Antibody Fv substitutions against a fatty acid-binding protein-like target

The target is a fatty acid-binding protein-like sequence from Euechinoidea: MAAEGEAQVPNFTGYWKLERNDENFDKYLQEVGVNFVMRKVIKNASMYQDIEQDGNNFKLKVILPVATQELTFTVGEEFEFYHSFRKMTIRRIAKWEATALVTRPVSDDKDPTERRELDGEFLVLTLTKGSVSTKRYFKRATKK

The starting Fv, numbered sequentially along each chain: VH: EVQLLESGGDLIQPGGSLRLSCAASGVTIKYFSMSWVRQAPGKGLEWVSIIHENGDDDYADSVKGRFTISRDNSKNTLYLQMHSLRAEDTAVYYCARILFIPSDDVWGKGTTVTVSS VL: DIVMTQSPSFLSASVGDRVTITCRASQGINKYLAWYQQKPGKAPKLLIQASSLLASGVPSRFSGSGSGTEFTLTISSLQPEDFATYYCQQANEPPLTFGQGTKVEIK

A model of the two together, with the target as the first chain:
């Protein structure tokens, strides 16, 4: 019998709908410099993540009421993300930390860390800036 | 093309009431915070009120208790209900989507309210 | 309420001049400060957000700086189309108050 001692990476493939934010989300938005009006807009917005994953290769769509953002990246390789509010391109890199997918900025230490992990029925997105962290909870939904 | 078009401005006596409307096209106002800003003749800009997607609102102190912001999402229309009007409420009233981000604001052309005996 | 005070109220200048307008908040507003340009009979036009971020299509001769309570708008080389009234507005907390305005006129 051949040994299969290789740990499997989680598969985040799915169409995920934002169900709730935790109590720290407003504080997190303040920490990243989001003004009062935009905090109201963001907190009330519906959001979907449409994730296609093949091992370490990802195609991720963030679907908002008035915009869709699309990223393609490979774990371990730098990729670019255009931040429309800051009007700048940010370089990021993703890596596995145990069963979590963690994306960090390469050169802009002011850009937050994004952590994705599965917890029961939820895809949990943890956003961290400095000492402030917040969780956003997504549940599988049906694509029309 | 995004457009905001105000209406309902009029000449009215002190103590009167008036409702301003703002019809939006090319944008779904439901998803945004929407504002009223006014400008008295020869004077500067004055923020009046804001309403958020969830219905929360805020007002300038000068209009609190007299003005009510609202919207009808099915008509894509923002309103300002004004009561107990005073001479100092005389102004051009602008409907606006102001998000305080580097993209463009959206402003209407304004509607004029004149409060005079 | 946060009071926004601009200085000067009037400014007379020539094409090519460097122009500086200041806006002072009565309490700290972090960097949540916008600058607007308004010409007679027109709605205001956004110039700068978050104290220093140029809005789309705004010429690079415009710049902003400051945080906390003291903010400046600078026009490095005044152009004929820059003769207008300028306003600051704070976005830290409601009421989202404007400054009283600064009219920039031809000398």
């Amino acid at each position: 019998m051949a040994a299969e001692g290789e740990a499997q990476v989680p598969n985040f493939t799915g169409y995920w709908k934002l169900e709730r934010n935790d109590e720290n989300f407003d504080k997190y938005l303040q920490e990243v410099g989001v003004n009062f009006v935009m905090r109201k807009v963001i907190k009330n917005a519906s959001m979907y993540q449409d994730i296609e994953q093949d091992g370490n290769n990802f195609k991720l769509k963030v679907i908002l009421p008035v915009a869709t953002q699309e990223l393609t990246f490979t774990v371990g390789e730098e990729f670019e993300f255009y931040h429309s509010f800051r009007k700048m391109t940010i370089r990021r890199i993703a890596k596995w930390e145990a069963t979590a997918l963690v994306t960090r900025p390469v050169s802009d230490d002011k850009d937050p860390t994004e952590r994705r992990e599965l917890d029961g029925e939820f895809l949990v997105l943890t956003l961290t800036k400095g000492s402030v962290s917040t969780k956003r909870y997504f549940k599988r939904a049906t694509k029309k | 093309e995004v457009q905001l078009l105000e209406s309902g401005g009029d000449l009215i006596q002190p103590g009167g009431s008036l409702r301003l409307s703002c019809a939006a096209s090319g944008v779904t106002i439901k998803y945004f915070s929407m504002s009223w800003v006014r400008q008295a003749p020869g004077k500067g800009l004055e923020w009046v009120s804001i309403i958020h997607e969830n219905g929360d609102d805020d007002y300038a102190d000068s209009v609190k208790g007299r003005f009510t912001i609202s919207r009808d999402n099915s008509k894509n229309t923002l309103y300002l209900q004004m009561h107990s009007l005073r001479a100092e409420d005389t102004a051009v009233y602008y409907c606006a989507r102001i998000l305080f981000i580097p993209s463009d604001d959206v402003w209407g052309k304004g509607t004029t309210v004149t409060v005079s005996s | 309420d946060i009071v926004m005070t601009q200085s000067p109220s009037f400014l007379s200048a020539s094409v090519g001049d460097r122009v500086t307008i200041t806006c002072r908040a009565s309490q700290g507003i972090n960097k949540y400060l916008a600058w607007y340009q308004q010409k007679p009979g027109k709605a205001p036009k956004l110039l700068i957000q978050a104290s220093s971020l140029l809005a789309s299509g705004v010429p690079s001769r415009f710049s902003g700086s400051g945080s906390g309570t003291e903010f400046t708008l600078t026009i490095s080389s005044l152009q004929p189309e820059d003769f207008a009234t300028y306003y600051c507005q704070q976005a830290n907390e409601p009421p989202l108050t404007f400054g009283q305005g600064t009219k920039v006129e031809i000398k």

All structures and changes in binding described here are predictions, not measurements.

The first mutant is VH Y31M/VH F100I, and by the model's reckoning it is a far weaker binder than the starting design, which remains the incumbent. In that design, VH Y31 rests against target P65, while VH F100 lies against target N35 and V37 and hydrogen-bonds to N35 through its backbone. Smaller aliphatic side chains may replace these rings poorly, but the mutant has no reliable pose in which to check this.

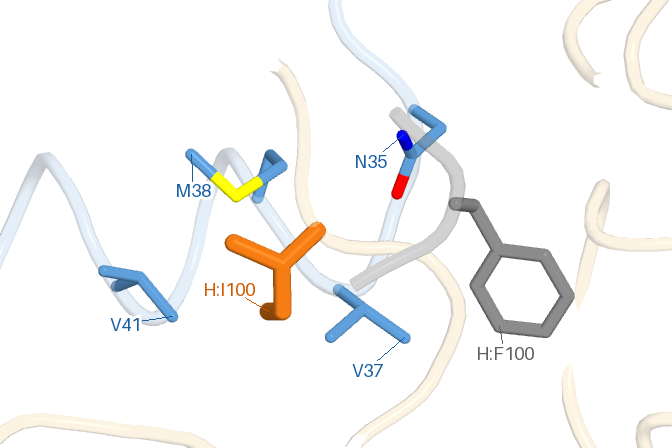
VH F100I laid onto the earlier pose, with the old side chain in gray, the new one in orange and target N35, V37, M38 and V41 in blue. Only one of the repeated predictions is pictured each time, with dashes for its possible hydrogen bonds; a bond that most other predictions lack is treated as absent in the text.

Next is VH Y31R/VL Y32I, which is predicted to bind far more weakly than the incumbent. It puts a charge where VH Y31 meets target P65 and removes the CDR-L1 ring that covers the target's G33, V34 and N35 loop. The mutant cannot be placed with confidence, so either substitution could be responsible.

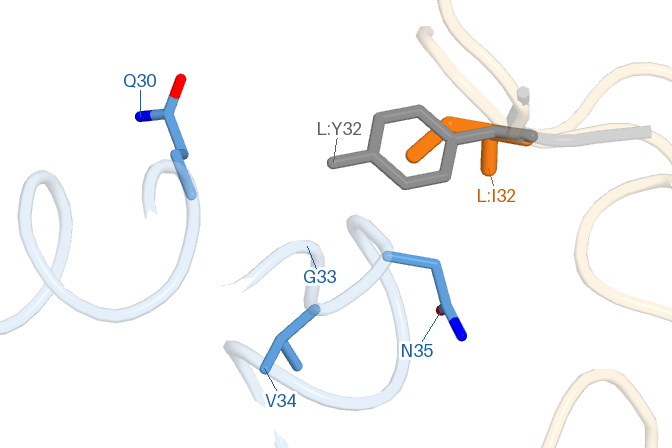
VL Y32I laid onto the earlier pose, beside target Q30, G33, V34 and N35.

Against the target, VL Y32F/VL P94L is expected to perform far worse than the incumbent. VL Y32 loses only its hydroxyl, while the CDR-L3 proline that touches target F36 becomes a larger, more flexible leucine. Losing the proline may reshape the loop, though no dependable complex emerges to show it.

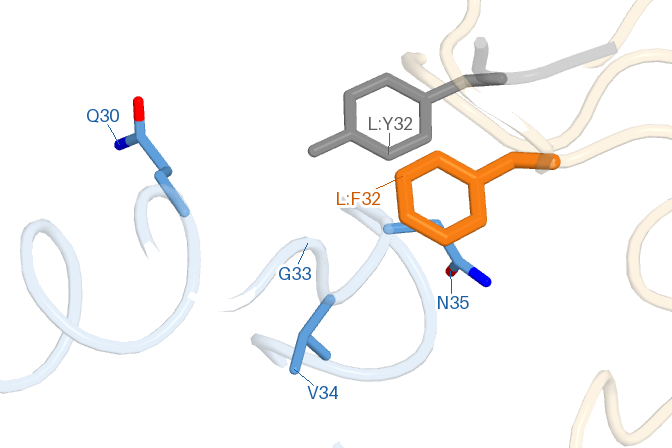
VL Y32F with target Q30, G33, V34 and N35.

The model rates VH H52Y/VH P102D/VL A91N a far weaker binder than the incumbent. Beforehand, VH H52 in CDR-H2 leans on target K40, VH P102 in CDR-H3 grazes target F85 and K87, and VL A91 in CDR-L3 just reaches target N35 and F36. The new pose is too uncertain for contacts to explain the loss.

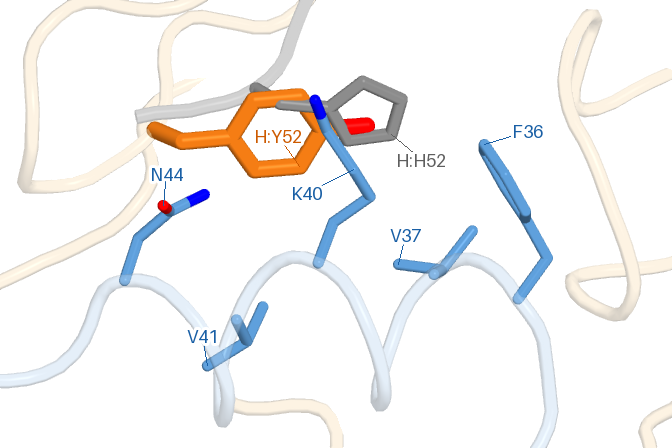
VH H52Y among target F36, V37, K40, V41 and N44.

With VH H52N/VH I98L, the Fv is computed to bind far more weakly than the incumbent. Asparagine offers target K40 less surface than histidine does, and leucine moves the branch point of a CDR-H3 side chain that only brushes target V37. Both could loosen the fit to this helix, but the mutant's placement is unresolved.

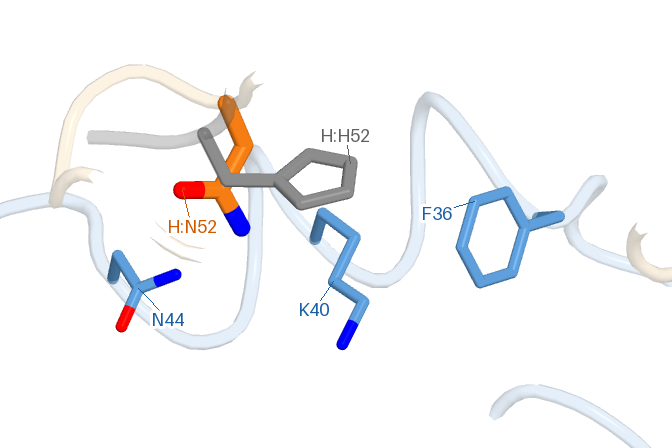
VH H52N near target F36, K40 and N44.

VH H52F/VL A91N performs far worse than the incumbent in the prediction. VH F52 touches target V37 as well as K40, and VH D56 gains packing against K40, while VL N91 only skims target F36. However, VH E53 and VH N54 come away from target N44, and the VH L99 backbone loses its hydrogen bond to target N35. The local gains seem to cost contacts elsewhere.

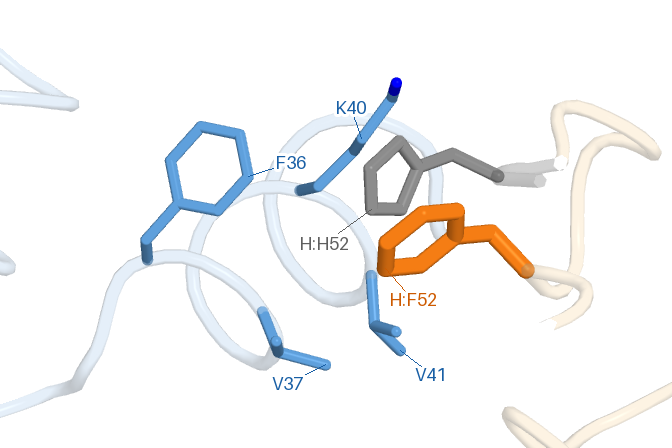
VH H52F with target F36, V37, K40 and V41.

As modelled, VH H52E/VL P94Y is a far weaker binder than the incumbent. A glutamate could in principle pair with target K40, which VH H52 contacts, but no trustworthy pose supports that. The accompanying tyrosine adds considerable bulk where VL P94 meets target F36, and the two effects cannot be separated.

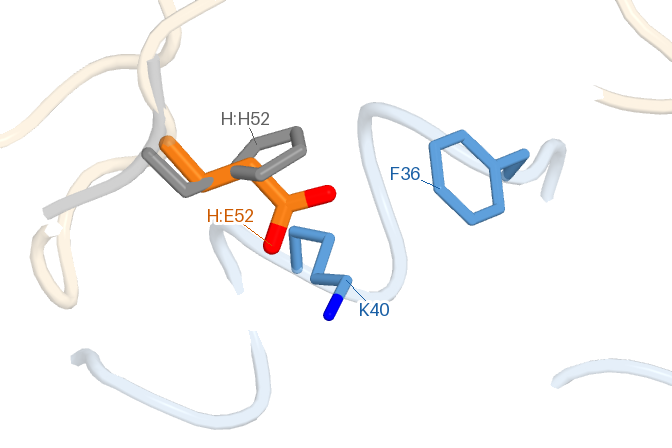
VH H52E laid onto the earlier pose, beside target F36 and K40.

The mutant VH H52Y/VL L53T is predicted to bind far more weakly than the incumbent. VL position 53, in CDR-L2, has no consistent target contact before or after. VH Y52 spans target V37 and K40, but VH E53 leaves target N44 and the VH L99 backbone bond to target N35 disappears again. The resemblance to the VH F52 mutant suggests that a larger ring disturbs the fit in this background.

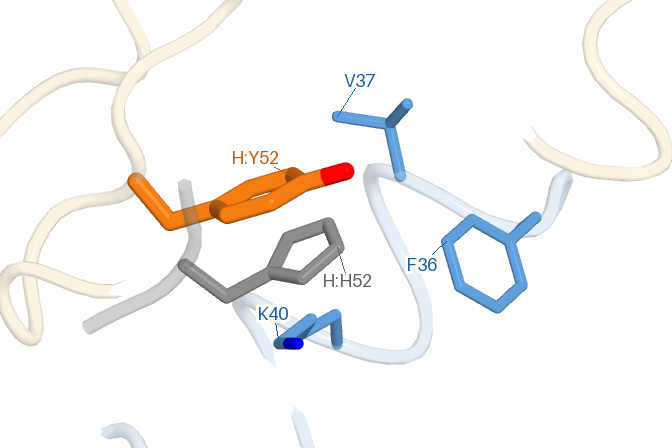
VH H52Y with target F36, V37 and K40.

Against the target, VH E53N/VL A91D is expected to perform better than the incumbent, and it takes over. Where VH E53 simply rested on target N44, VH N53 contacts V41 and N44 and hydrogen-bonds to the backbone of both. Its neighbor VH N54 gains a hydrogen bond to target N44. VL D91 turns alanine's marginal contact into packing and a hydrogen bond with target N35, plus a main-chain bond with target F36. Short polar side chains appear to suit both ends of this helix, although neither substitution is tested alone.

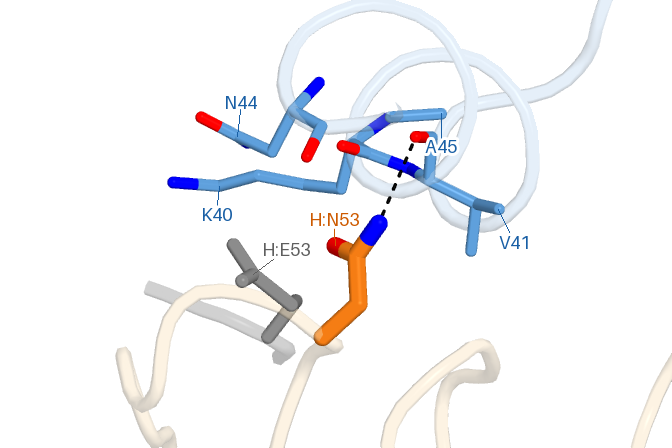
VH E53N beside target K40, V41, N44 and A45.

By the model's reckoning, VH D56N/VH F100Y is a weaker binder than the new incumbent and is dropped. VH F100 now sits against target M38, and tyrosine keeps that contact. VH D56 forms a salt bridge with target K40, whereas the neutral asparagine holds no steady contact, so the lost charge pair is the likelier cause.

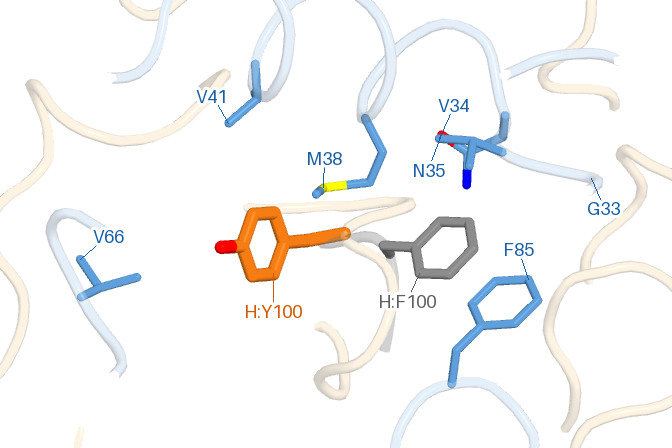
VH F100Y among target residues including N35, M38, V41, V66 and F85.

Next comes VH Y31R/VH N54F, computed to bind far more weakly than the incumbent. It removes the tyrosine lying on target P65 and V66 and the amide that hydrogen-bonds to target N44. A charge at a nonpolar patch and a nonpolar ring at a polar site are both plausible mismatches, but the binding mode is uncertain.

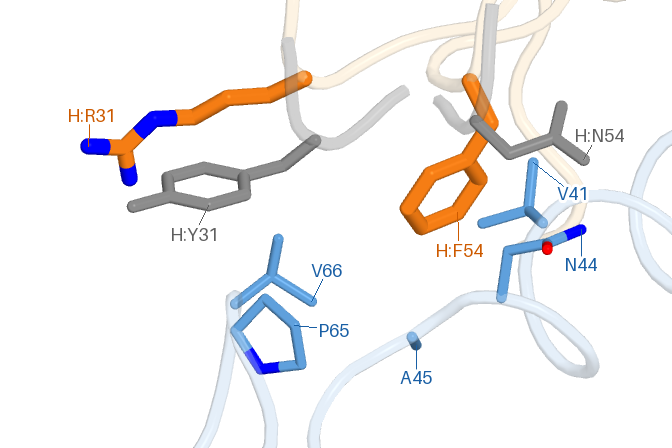
VH Y31R/VH N54F with target V41, N44, A45, P65 and V66.

VH P102D/VL Y32F outperforms the incumbent in the prediction, and both substitutions are carried forward. VH D102 lightly touches target S84, where proline had no lasting contact. VL F32 still covers target G33, V34 and N35 but gives up tyrosine's hydrogen bond to the target Q30 backbone. These contacts do not explain the gain. Each substitution appeared earlier in a mutant that fared far worse, so the accompanying changes evidently matter.

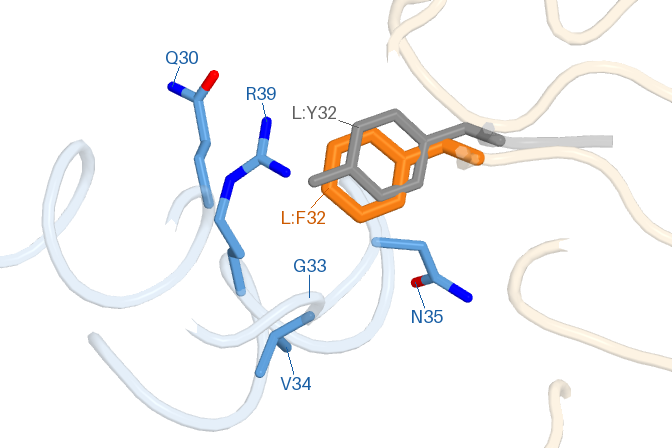
VL Y32F beside target Q30, G33, V34, N35 and R39.

The model makes VH H52F/VH I98D/VH I101L a stronger binder than the incumbent, which it replaces. VH F52 extends histidine's contact with target K40 to F36 and V37, VH D98 stays against target V37 as isoleucine did, and VH L101 reaches target F85 in addition to S84. VH D56 adds packing on target K40, and VH D102 gains a hydrogen bond to target Y82 and a main-chain bond with S84. Broader nonpolar contact and a better seated CDR-H3 may both contribute. VH F52 was part of a losing mutant before, so any benefit from it may depend on its surroundings.

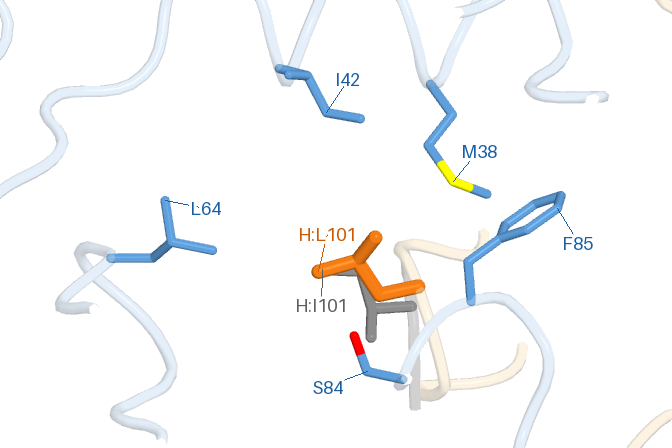
VH I101L with target M38, I42, L64, S84 and F85.

With VH S33P/VL L54Q, predicted binding is far weaker than the incumbent's. VL position 54 only grazes target K87 either way. VH P33, in CDR-H1, presses on target V37 and V41, which serine scarcely reached, but VH N53 loses its bond to the V41 backbone, VH L99 leaves target M38 and VH F100 leaves target I42. The rigid proline may be nudging the helix away from these partners.

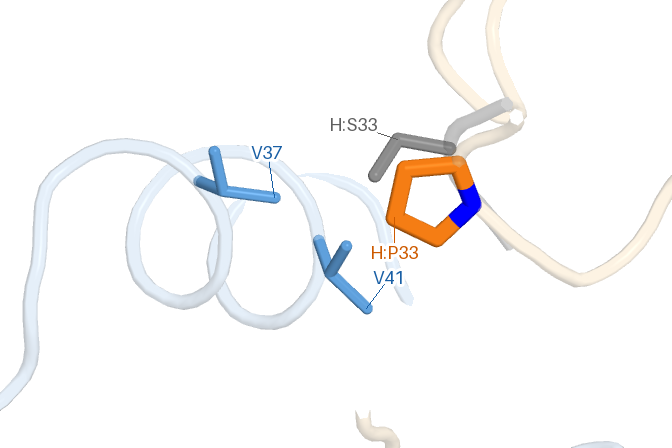
VH S33P beside target V37 and V41.

Against the target, VH D102P/VL F32Y is expected to perform worse than the incumbent, so this return to two starting residues is not kept. VL Y32 hydrogen-bonds to the backbone of target Q30 and V34, and the VL L54 backbone gains a bond to target K87. However, VH P102 forfeits aspartate's bonds to target Y82 and S84, and VH D104 loses its salt bridge with target K87. Proline has neither a polar side chain nor a backbone NH, and the lost CDR-H3 anchoring probably outweighs the VL gains.

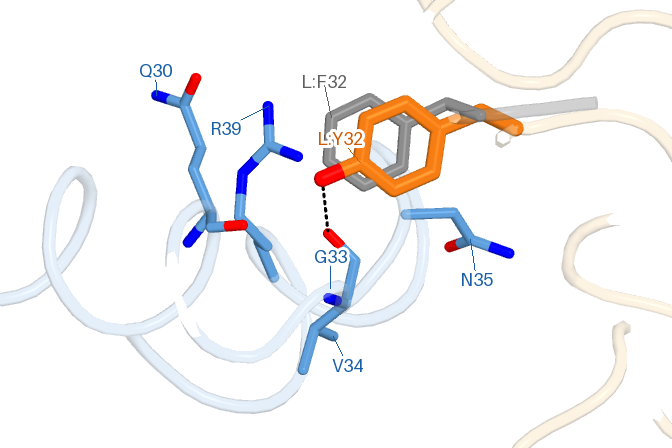
VL F32Y with target Q30, G33, V34, N35 and R39.

The best design overall carries VH H52F/E53N/I98D/I101L/P102D and VL Y32F/A91D. It is predicted to bind far better than the starting Fv, and its interface is modelled with confidence.

Its sequence is: VH: EVQLLESGGDLIQPGGSLRLSCAASGVTIKYFSMSWVRQAPGKGLEWVSIIFNNGDDDYADSVKGRFTISRDNSKNTLYLQMHSLRAEDTAVYYCARDLFLDSDDVWGKGTTVTVSS VL: DIVMTQSPSFLSASVGDRVTITCRASQGINKFLAWYQQKPGKAPKLLIQASSLLASGVPSRFSGSGSGTEFTLTISSLQPEDFATYYCQQDNEPPLTFGQGTKVEIK

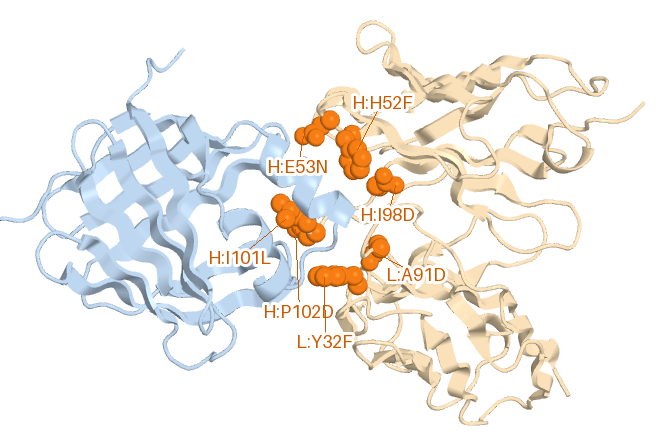
The final complex, with the target in pale blue, the binder in pale orange and side chains that differ from the start as orange spheres.

The predictions favor a binder that covers the target's F36 to N44 helix with nonpolar side chains. VH F52, VH I50 and VL P94 meet the face around target F36 and V37, while VH L99 and VH F100 cover M38, with the phenylalanine also reaching V41, I42 and V66. Around the helix, they favor aromatic rings at VH 31 and VH 32 for the target's P65 and V66 loop, phenylalanine at VL 32 for its G33 to N35 loop, and leucines at VH 101 and VL 53 for target F85.

The favored polar contacts come mostly from short side chains: asparagines at VH 53 and VH 54 for the target V41 backbone and N44, aspartate at VL 91 for target N35, and aspartate at VH 102 for target Y82 and S84. Target K40 and K87 each take an acidic partner, VH D56 and VH D104 respectively.

The predictions argue against neutralizing VH D56, placing proline at VH 33 or VH 102, replacing the rings at VH 31, VH 100 or VL 32 with nonaromatic side chains, and adding bulk at VH 54 or VL 94. Every mutant combines substitutions, so these preferences for individual positions remain inferences.